# Fitting a minibinder to an Ectobacillus DUF11 protein

The surface this binder covers is a face of β-strands and neighbouring loops on a DUF11 domain-containing protein from Ectobacillus. It mixes hydrophobic side chains, small hydroxyl-bearing residues and positive charges. The binder is helical and 86 residues long.

Target sequence: MLEVVIFVRGEEVGAAWENTITVRSGQRVHVKIEVCNNGRDKVNHFSLSHMLRDNMILMPVTLDAQEGEATVLFRLIRWIIPSLQPGQCAILYFGVVVGDNKSPILTASYTYRALKQLKGPYLAKKAVFQTDGM

Starting binder: MRRREEEKRREIRRIAKEMYRELRRRESGGDGGEMARRAVEKIESLDDYDEEEKEEVFALFLTLILDAGDVSLVLRFMKKYFRILD

Modelled complex:
């Protein structure tokens, strides 16, 4: 079973990765998307996509995939991992600048192959952006 | 509450897959702008879903298109739905 989770973090020293963050306009937020193959079968061709909202600006130099390859086309982030062994995890990191926050969630969707069968599409476990004072 | 959330997740996936199957039945040189418009209209017709849930339907639908390798349709969606310039 593949588990995909989105974590977010602010820039303060000692900030922890959480599934929720309180943000203000202009705040920089670090994101990681973690995929773990918790099953017994090898996973092939893991493909994840995330479309950034128009109020979020990717910091392009922050895009960093531990495994596979991450690319950007406009607001579309795509992460492809050719294979994940049982018990293997991988992380995609990127940073965003959050503008006028009108969307309360950050989510991603993915597919993969296991036992030569296409699985998905599924949604990652989301992260939630909260506004202070609203 | 747990049961309603699980049912909604299954329904969201079902809707996205059905949108994709409908796209494939009609696709054979069709106008990508029209297909994007129809998909947006279908998502907006989901009376029992909030904006977050509608975005989830759209995200799942988009992933199916990308998995099929139809990048040009994705770009047309970006131009129509996400206000991304050409």
């Amino acid at each position: 079973m593949l588990e995909v989770v989105i974590f977010v973090r602010g820039e303060e020293v000692g900030a922890a990765w959480e599934n929720t963050i309180t943000v203000r306009s202009g705040q920089r937020v670090h994101v990681k998307i973690e995929v773990c193959n918790n099953g017994r079968d090898k996973v092939n061709h893991f493909s994840l996509s995330h479309m950034l909202r128009d109020n979020m600006i990717l910091m392009p130099v922050t895009l960093d995939a531990q495994e596979g390859e991450a690319t950007v086309l406009f607001r579309l982030i795509r992460w492809i991992i050719p294979s994940l062994q049982p018990g293997q995890c991988a992380i995609l990191y990127f940073g965003v600048v959050v503008g006028d926050n009108k969307s309360p969630i950050l989510t991603a969707s993915y597919t993969y192959r296991a036992l030569k069968q296409l699985k998905g599409p599924y949604l990652a476990k989301k992260a939630v952006f909260q506004t202070d004072g609203m | 509450m747990r049961r309603r959330e699980e049912e909604k997740r299954r329904e969201i996936r079902r809707i996205a897959k059905e949108m994709y199957r409908e796209l494939r039945r009609r696709e054979s040189g069709g106008d990508g702008g029209e297909m994007a418009r129809r998909a947006v209209e279908k998502i907006e017709s989901l009376d029992d879903y909030d904006e977050e849930e509608k975005e989830e339907v759209f995200a799942l639908f988009l992933t199916l298109i990308l998995d099929a390798g139809d990048v040009s349709l994705v770009l047309r969606f970006m131009k129509k739905y996400f206000r991304i310039l050409d």

Every structure and outcome here reflects a computed view of the interface, not a laboratory measurement. Edits always change the binder, and target residues are marked as such.

## Mutant 1

Q: What does D67->F do in helix 3?

A: The modelled interface deteriorates. D67 only grazes target T111 and L118, yet with phenylalanine the binder has no reliable placement. A bulky nonpolar ring may not suit this spot.

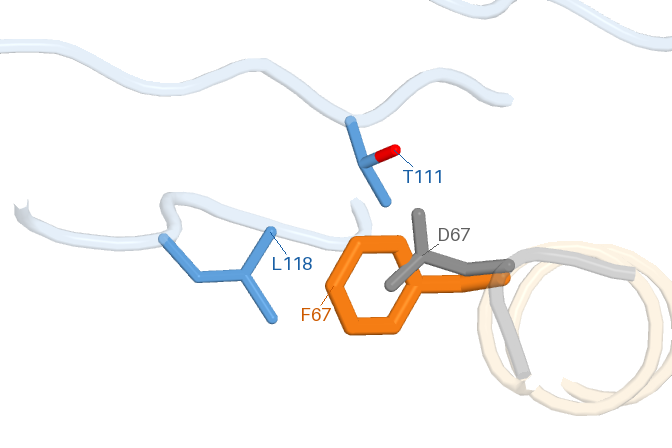
D67->F beside target T111 and L118, with the old side chain gray, the new one orange and target residues blue. Only one of the repeated predictions is pictured each time, with dashes for its possible hydrogen bonds; the text counts only contacts that most of the models share.

## Mutant 2

Q: How does M78->Q in helix 4 fare?

A: Predicted binding is about the same. Methionine lies against target M51, F74 and L76; glutamine keeps target M51 and reaches target R75. Its similar length may make up for its polarity. The edit is not kept.

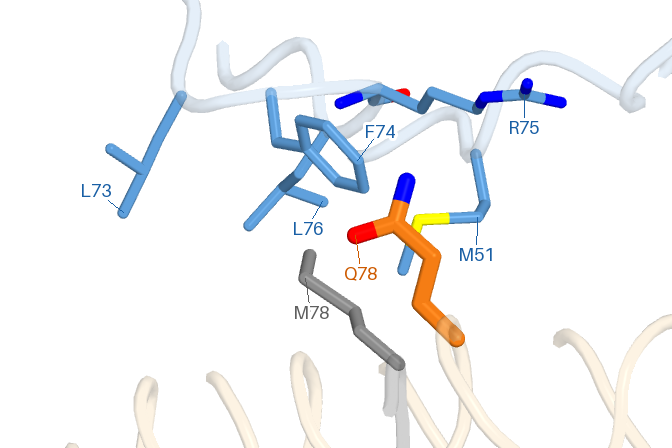
M78->Q among target M51, F74, R75 and L76.

## Mutant 3

Q: What follows from F82->I + R83->Q, in helix 4 and the next loop?

A: The modelled interface holds level, and neither edit is kept. F82 touches target M51 and makes a backbone hydrogen bond to target R75, which I82 merely rests against. Position 83 has no lasting contact either way. A new salt bridge from D67 to target R113 may offset the losses.

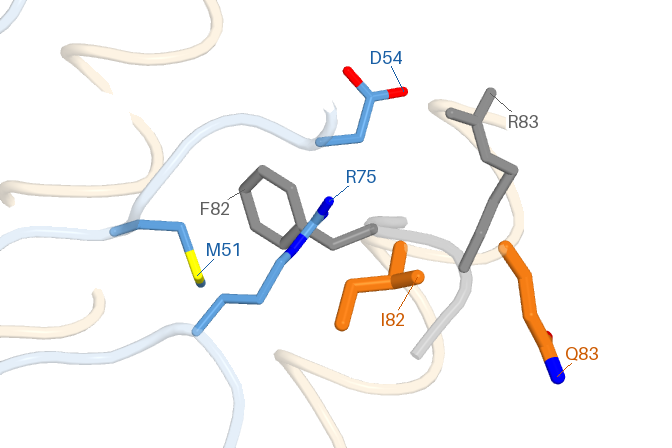
F82->I + R83->Q near target M51, D54 and R75.

## Mutant 4

Q: What is the effect of L60->M in helix 3?

A: The binder is predicted to bind more tightly, and this becomes the best design so far. Both side chains meet target P121, Y122 and L123, but flexible methionine may fit that loop better. Elsewhere, R13 reaches target P121 and D67 pairs with target R113, while A59 loses its backbone hydrogen bond to target S109.

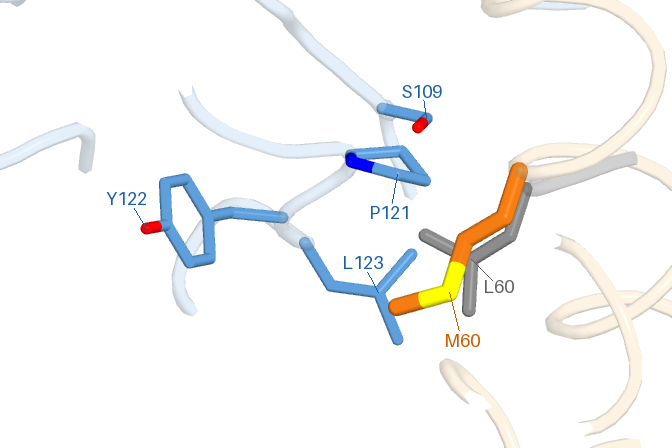
L60->M with target S109, P121, Y122 and L123.

## Mutant 5

Q: With M60 in place, what does L66->G do in helix 3?

A: It is expected to hurt greatly. L66 leans on target L76 and R78, with a backbone hydrogen bond to the latter. Glycine leaves the docking uncertain, plausibly because it removes packing and loosens the helix.

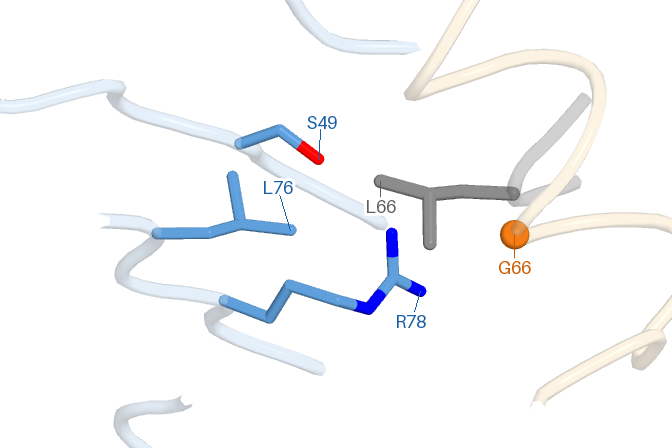
L66->G beside target S49, L76 and R78.

## Mutant 6

Q: How does helix 3 take L64->Y?

A: The modelled interface deteriorates sharply. Leucine sits against target P121, whereas the tyrosine mutant finds no dependable pose. The larger ring may crowd the target loop.

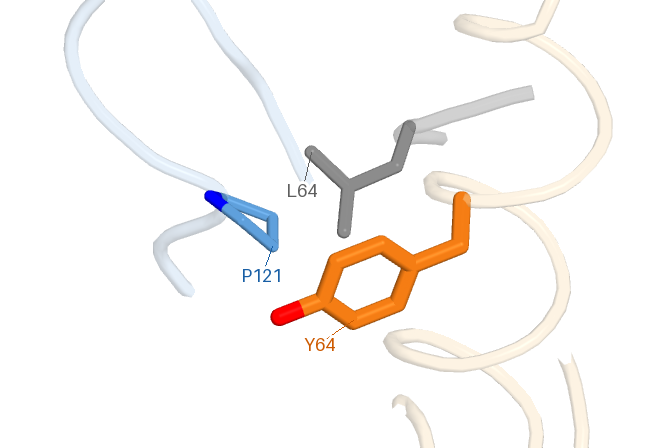
L64->Y next to target P121.

## Mutant 7

Q: What about T63->K + L64->N, both in helix 3?

A: Much weaker binding is predicted, with no settled placement. T63 hydrogen-bonds to target S49 and S109 and contacts target Y110, a fit that long, charged lysine is unlikely to copy. Asparagine also replaces a nonpolar partner of target P121. Either edit could be responsible.

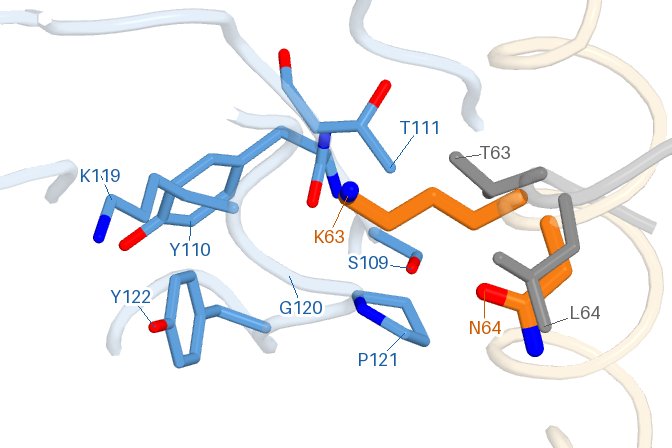
T63->K + L64->N, laid onto the earlier design's pose, near target S109, Y110 and P121.

## Mutant 8

Q: What does R9->Y do in helix 1?

A: Little change in binding is expected. Arginine brushes target L123; tyrosine nestles against it and hydrogen-bonds to its backbone. The contacts do not explain why this brings no gain, and R9 stays.

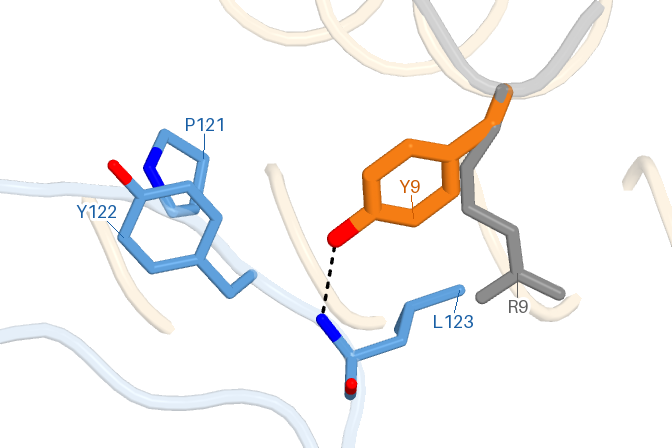
R9->Y with target P121, Y122 and L123.

## Mutant 9

Q: How does R13->H, a turn further along helix 1, fare?

A: The mutant is predicted to bind far more weakly. R13 lies along target P121 and Y122, and with histidine the binder cannot be placed reliably. The shorter side chain may lack the reach.

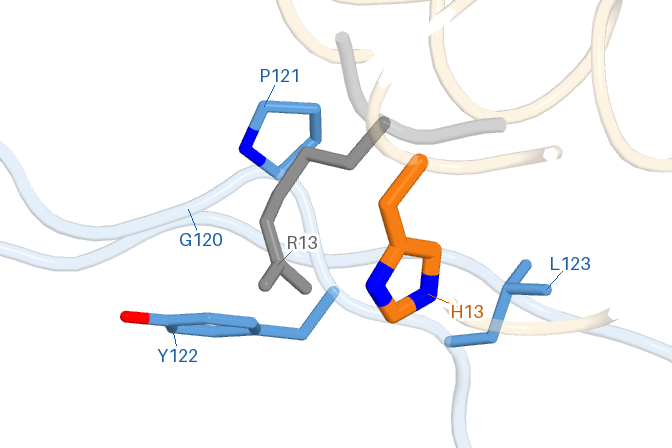
R13->H beside target G120 through L123.

## Mutant 10

Q: What does R13->K do at the same position?

A: This too is expected to hurt greatly, leaving the pose uncertain. Lysine keeps the charge, so the fit to target P121 and Y122 probably depends on arginine's length or flat guanidinium group.

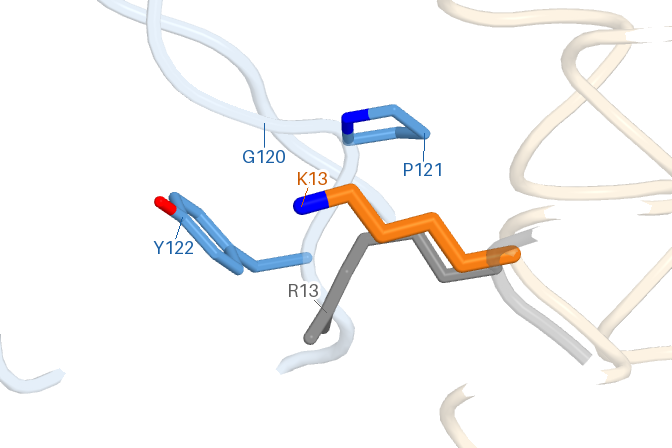
R13->K beside target G120, P121 and Y122.

## Mutant 11

Q: What comes of K17->N in helix 1?

A: The modelled interface deteriorates. Lysine rests on target P121, which asparagine only skims, suggesting that the long carbon stem matters. A new hydrogen bond from T63 to the backbone of target S109 does not compensate.

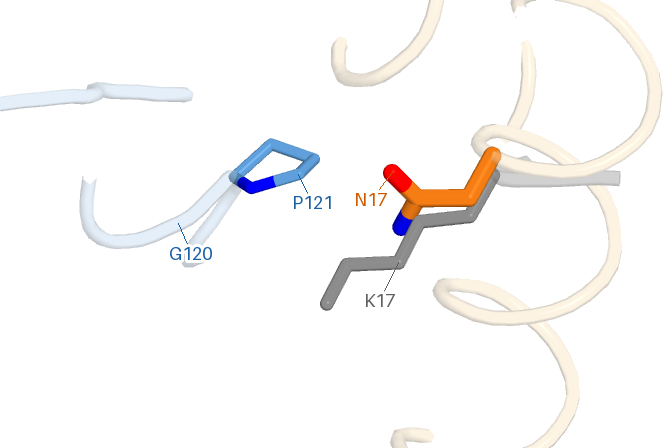
K17->N near target G120 and P121.

## Mutant 12

Q: How does L64->W + L66->W in helix 3 turn out?

A: Predicted binding is much weaker. L64 meets target P121 and L66 meets target L76 and R78, but the tryptophans yield no trustworthy arrangement. Excess bulk is a plausible cause, at either position or both.

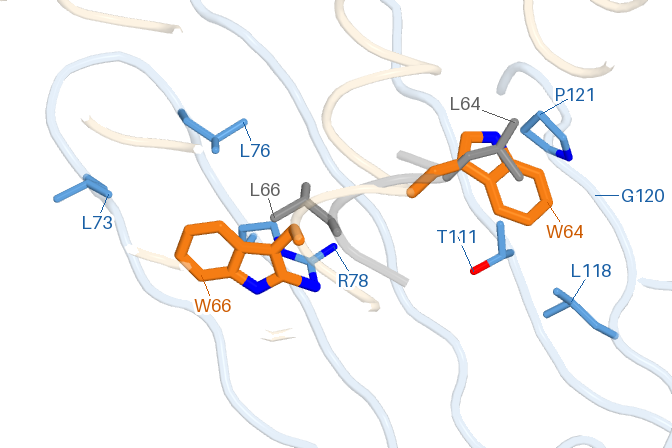
L64->W + L66->W among target L76, R78 and P121.

## Mutant 13

Q: What is the result of E56->K + L64->I, also in helix 3?

A: The modelled interface deteriorates severely. E56 contacts target L123 and L64 contacts target P121; the mutant has no clear docking position. Lysine could be repelled by the target's positive charges, and β-branched isoleucine could fit poorly, but their effects cannot be separated.

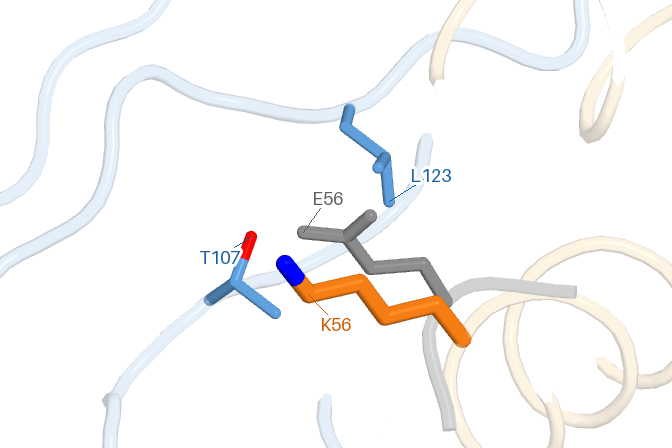
E56->K with target T107 and L123.

## Mutant 14

Q: Back in helix 1, what does K17->Y do?

A: It is expected to hurt. Lysine's packing against target P121 gives way to glancing contact with target L118, G120 and P121, although T63 again gains a hydrogen bond to the target S109 backbone. Like asparagine, tyrosine seems unable to replace a long, flexible chain.

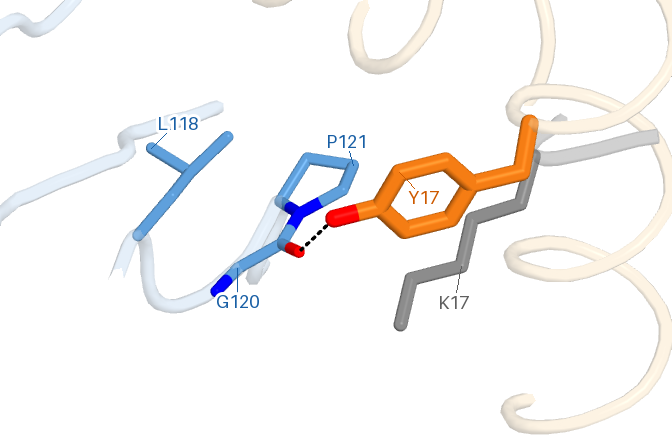
K17->Y near target L118, G120 and P121.

## Mutant 15

Q: How does L66->G + M78->V, spanning helices 3 and 4, fare?

A: Weaker binding is predicted. G66 hardly reaches target R78, and V78 keeps target L76 but loses target M51 and R75. L62 picks up target L76, while R13 leaves target Y122. The setback is smaller than with L66->G alone, so valine may permit some repacking.

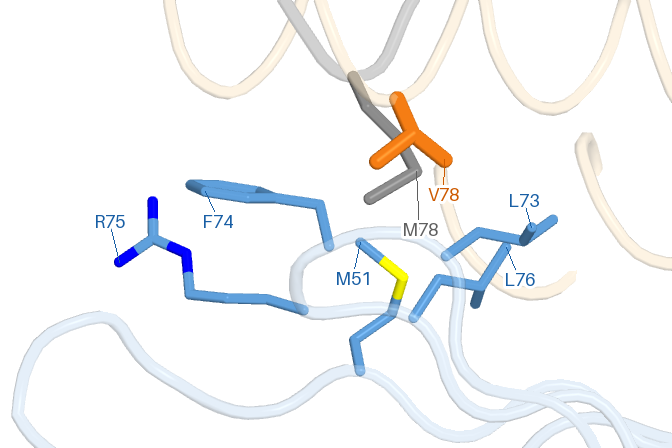
M78->V among target M51, R75 and L76.

## Mutant 16

Q: What happens with A59->V in helix 3?

A: The modelled interface improves, and V59 joins M60 in the best design so far. Alanine scarcely reaches target S109, while valine presses against target S49 and S109, apparently filling spare room. E55 also gains contact with target M51, and V71 with target L73.

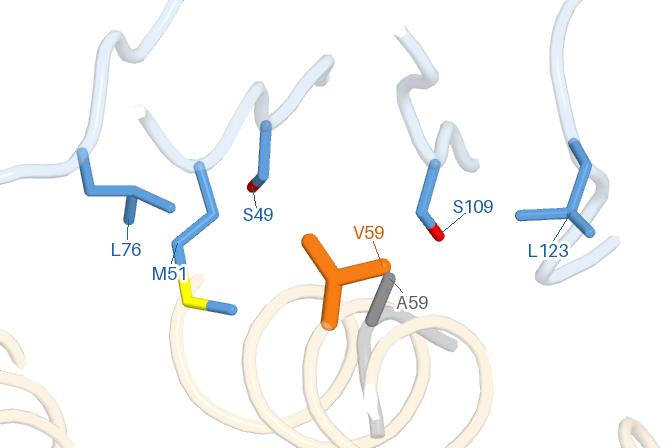
A59->V with target S49, M51 and S109.

## Mutant 17

Q: On that background, what does D67->P do in helix 3?

A: The binder is predicted to bind far more weakly. A salt bridge to target R113 is replaced by faint contact with target T111, and L66 loses its backbone hydrogen bond to target R78. Like phenylalanine, proline removes the charge, and it may also distort the helix.

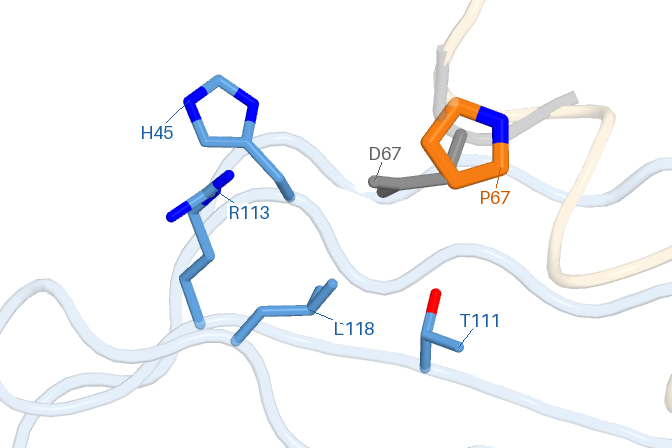
D67->P near target T111, R113 and L118.

## Mutant 18

Q: What follows from R9->E + E55->F, in helices 1 and 3?

A: Together they are expected to help, and both are kept. R9 has no stable contact, whereas E9 touches target L123 and hydrogen-bonds to its backbone. F55 gives up the salt bridge to target R53 but still lies against target M51 and R53, adding target T107.

Meanwhile, E52 switches its salt bridge from target K126 to target R53, and R13 hydrogen-bonds to the target P121 backbone. V59 gains target M51 as Y81 loses it. Aromatic packing and better charge matching may both contribute, but neither edit is tested alone.

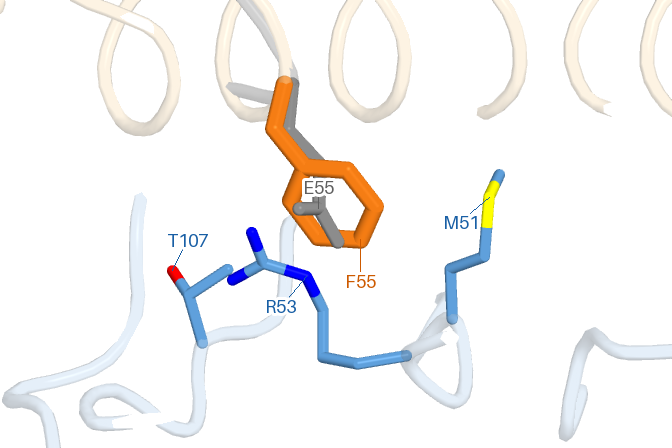
E55->F beside target M51, R53 and T107.

## The best design overall

The best design carries R9->E + E55->F + A59->V + L60->M. Its modelled interface is confidently placed and greatly improved over the start.

Final binder: MRRREEEKEREIRRIAKEMYRELRRRESGGDGGEMARRAVEKIESLDDYDEEEKFEVFVMFLTLILDAGDVSLVLRFMKKYFRILD

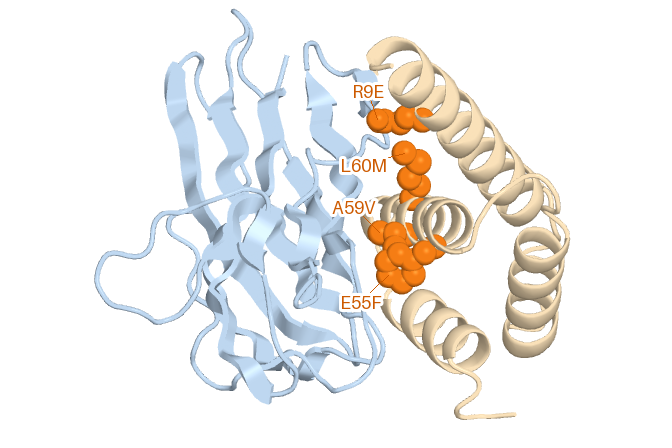
The whole final complex, with the target pale blue, the binder pale orange and side chains that differ from the start as orange spheres.

## What this target wants from a binder

The predictions favor a helix 3 closely fitted to the target's strands: a compact hydrophobic valine at 59, threonine at 63 hydrogen-bonding to target S49 and S109, leucine at 66 against target L76 and R78, and aspartate at 67 facing target R113.

Around the target's P121 loop, they favor methionine at 60, leucine at 64, and the long side chains of R13 and K17. E9 and F55 are favored as a pair. Helix 4 covers target M51 and L73 through L76, and appears more tolerant at binder positions 78 and 82.

The predictions disfavor glycine at 66, proline or phenylalanine at 67, tyrosine at 64, asparagine or tyrosine at 17, and histidine or even lysine at 13. Lysine at 56 or 63 and tryptophan at 64 or 66 are suspect, though only tried alongside other edits.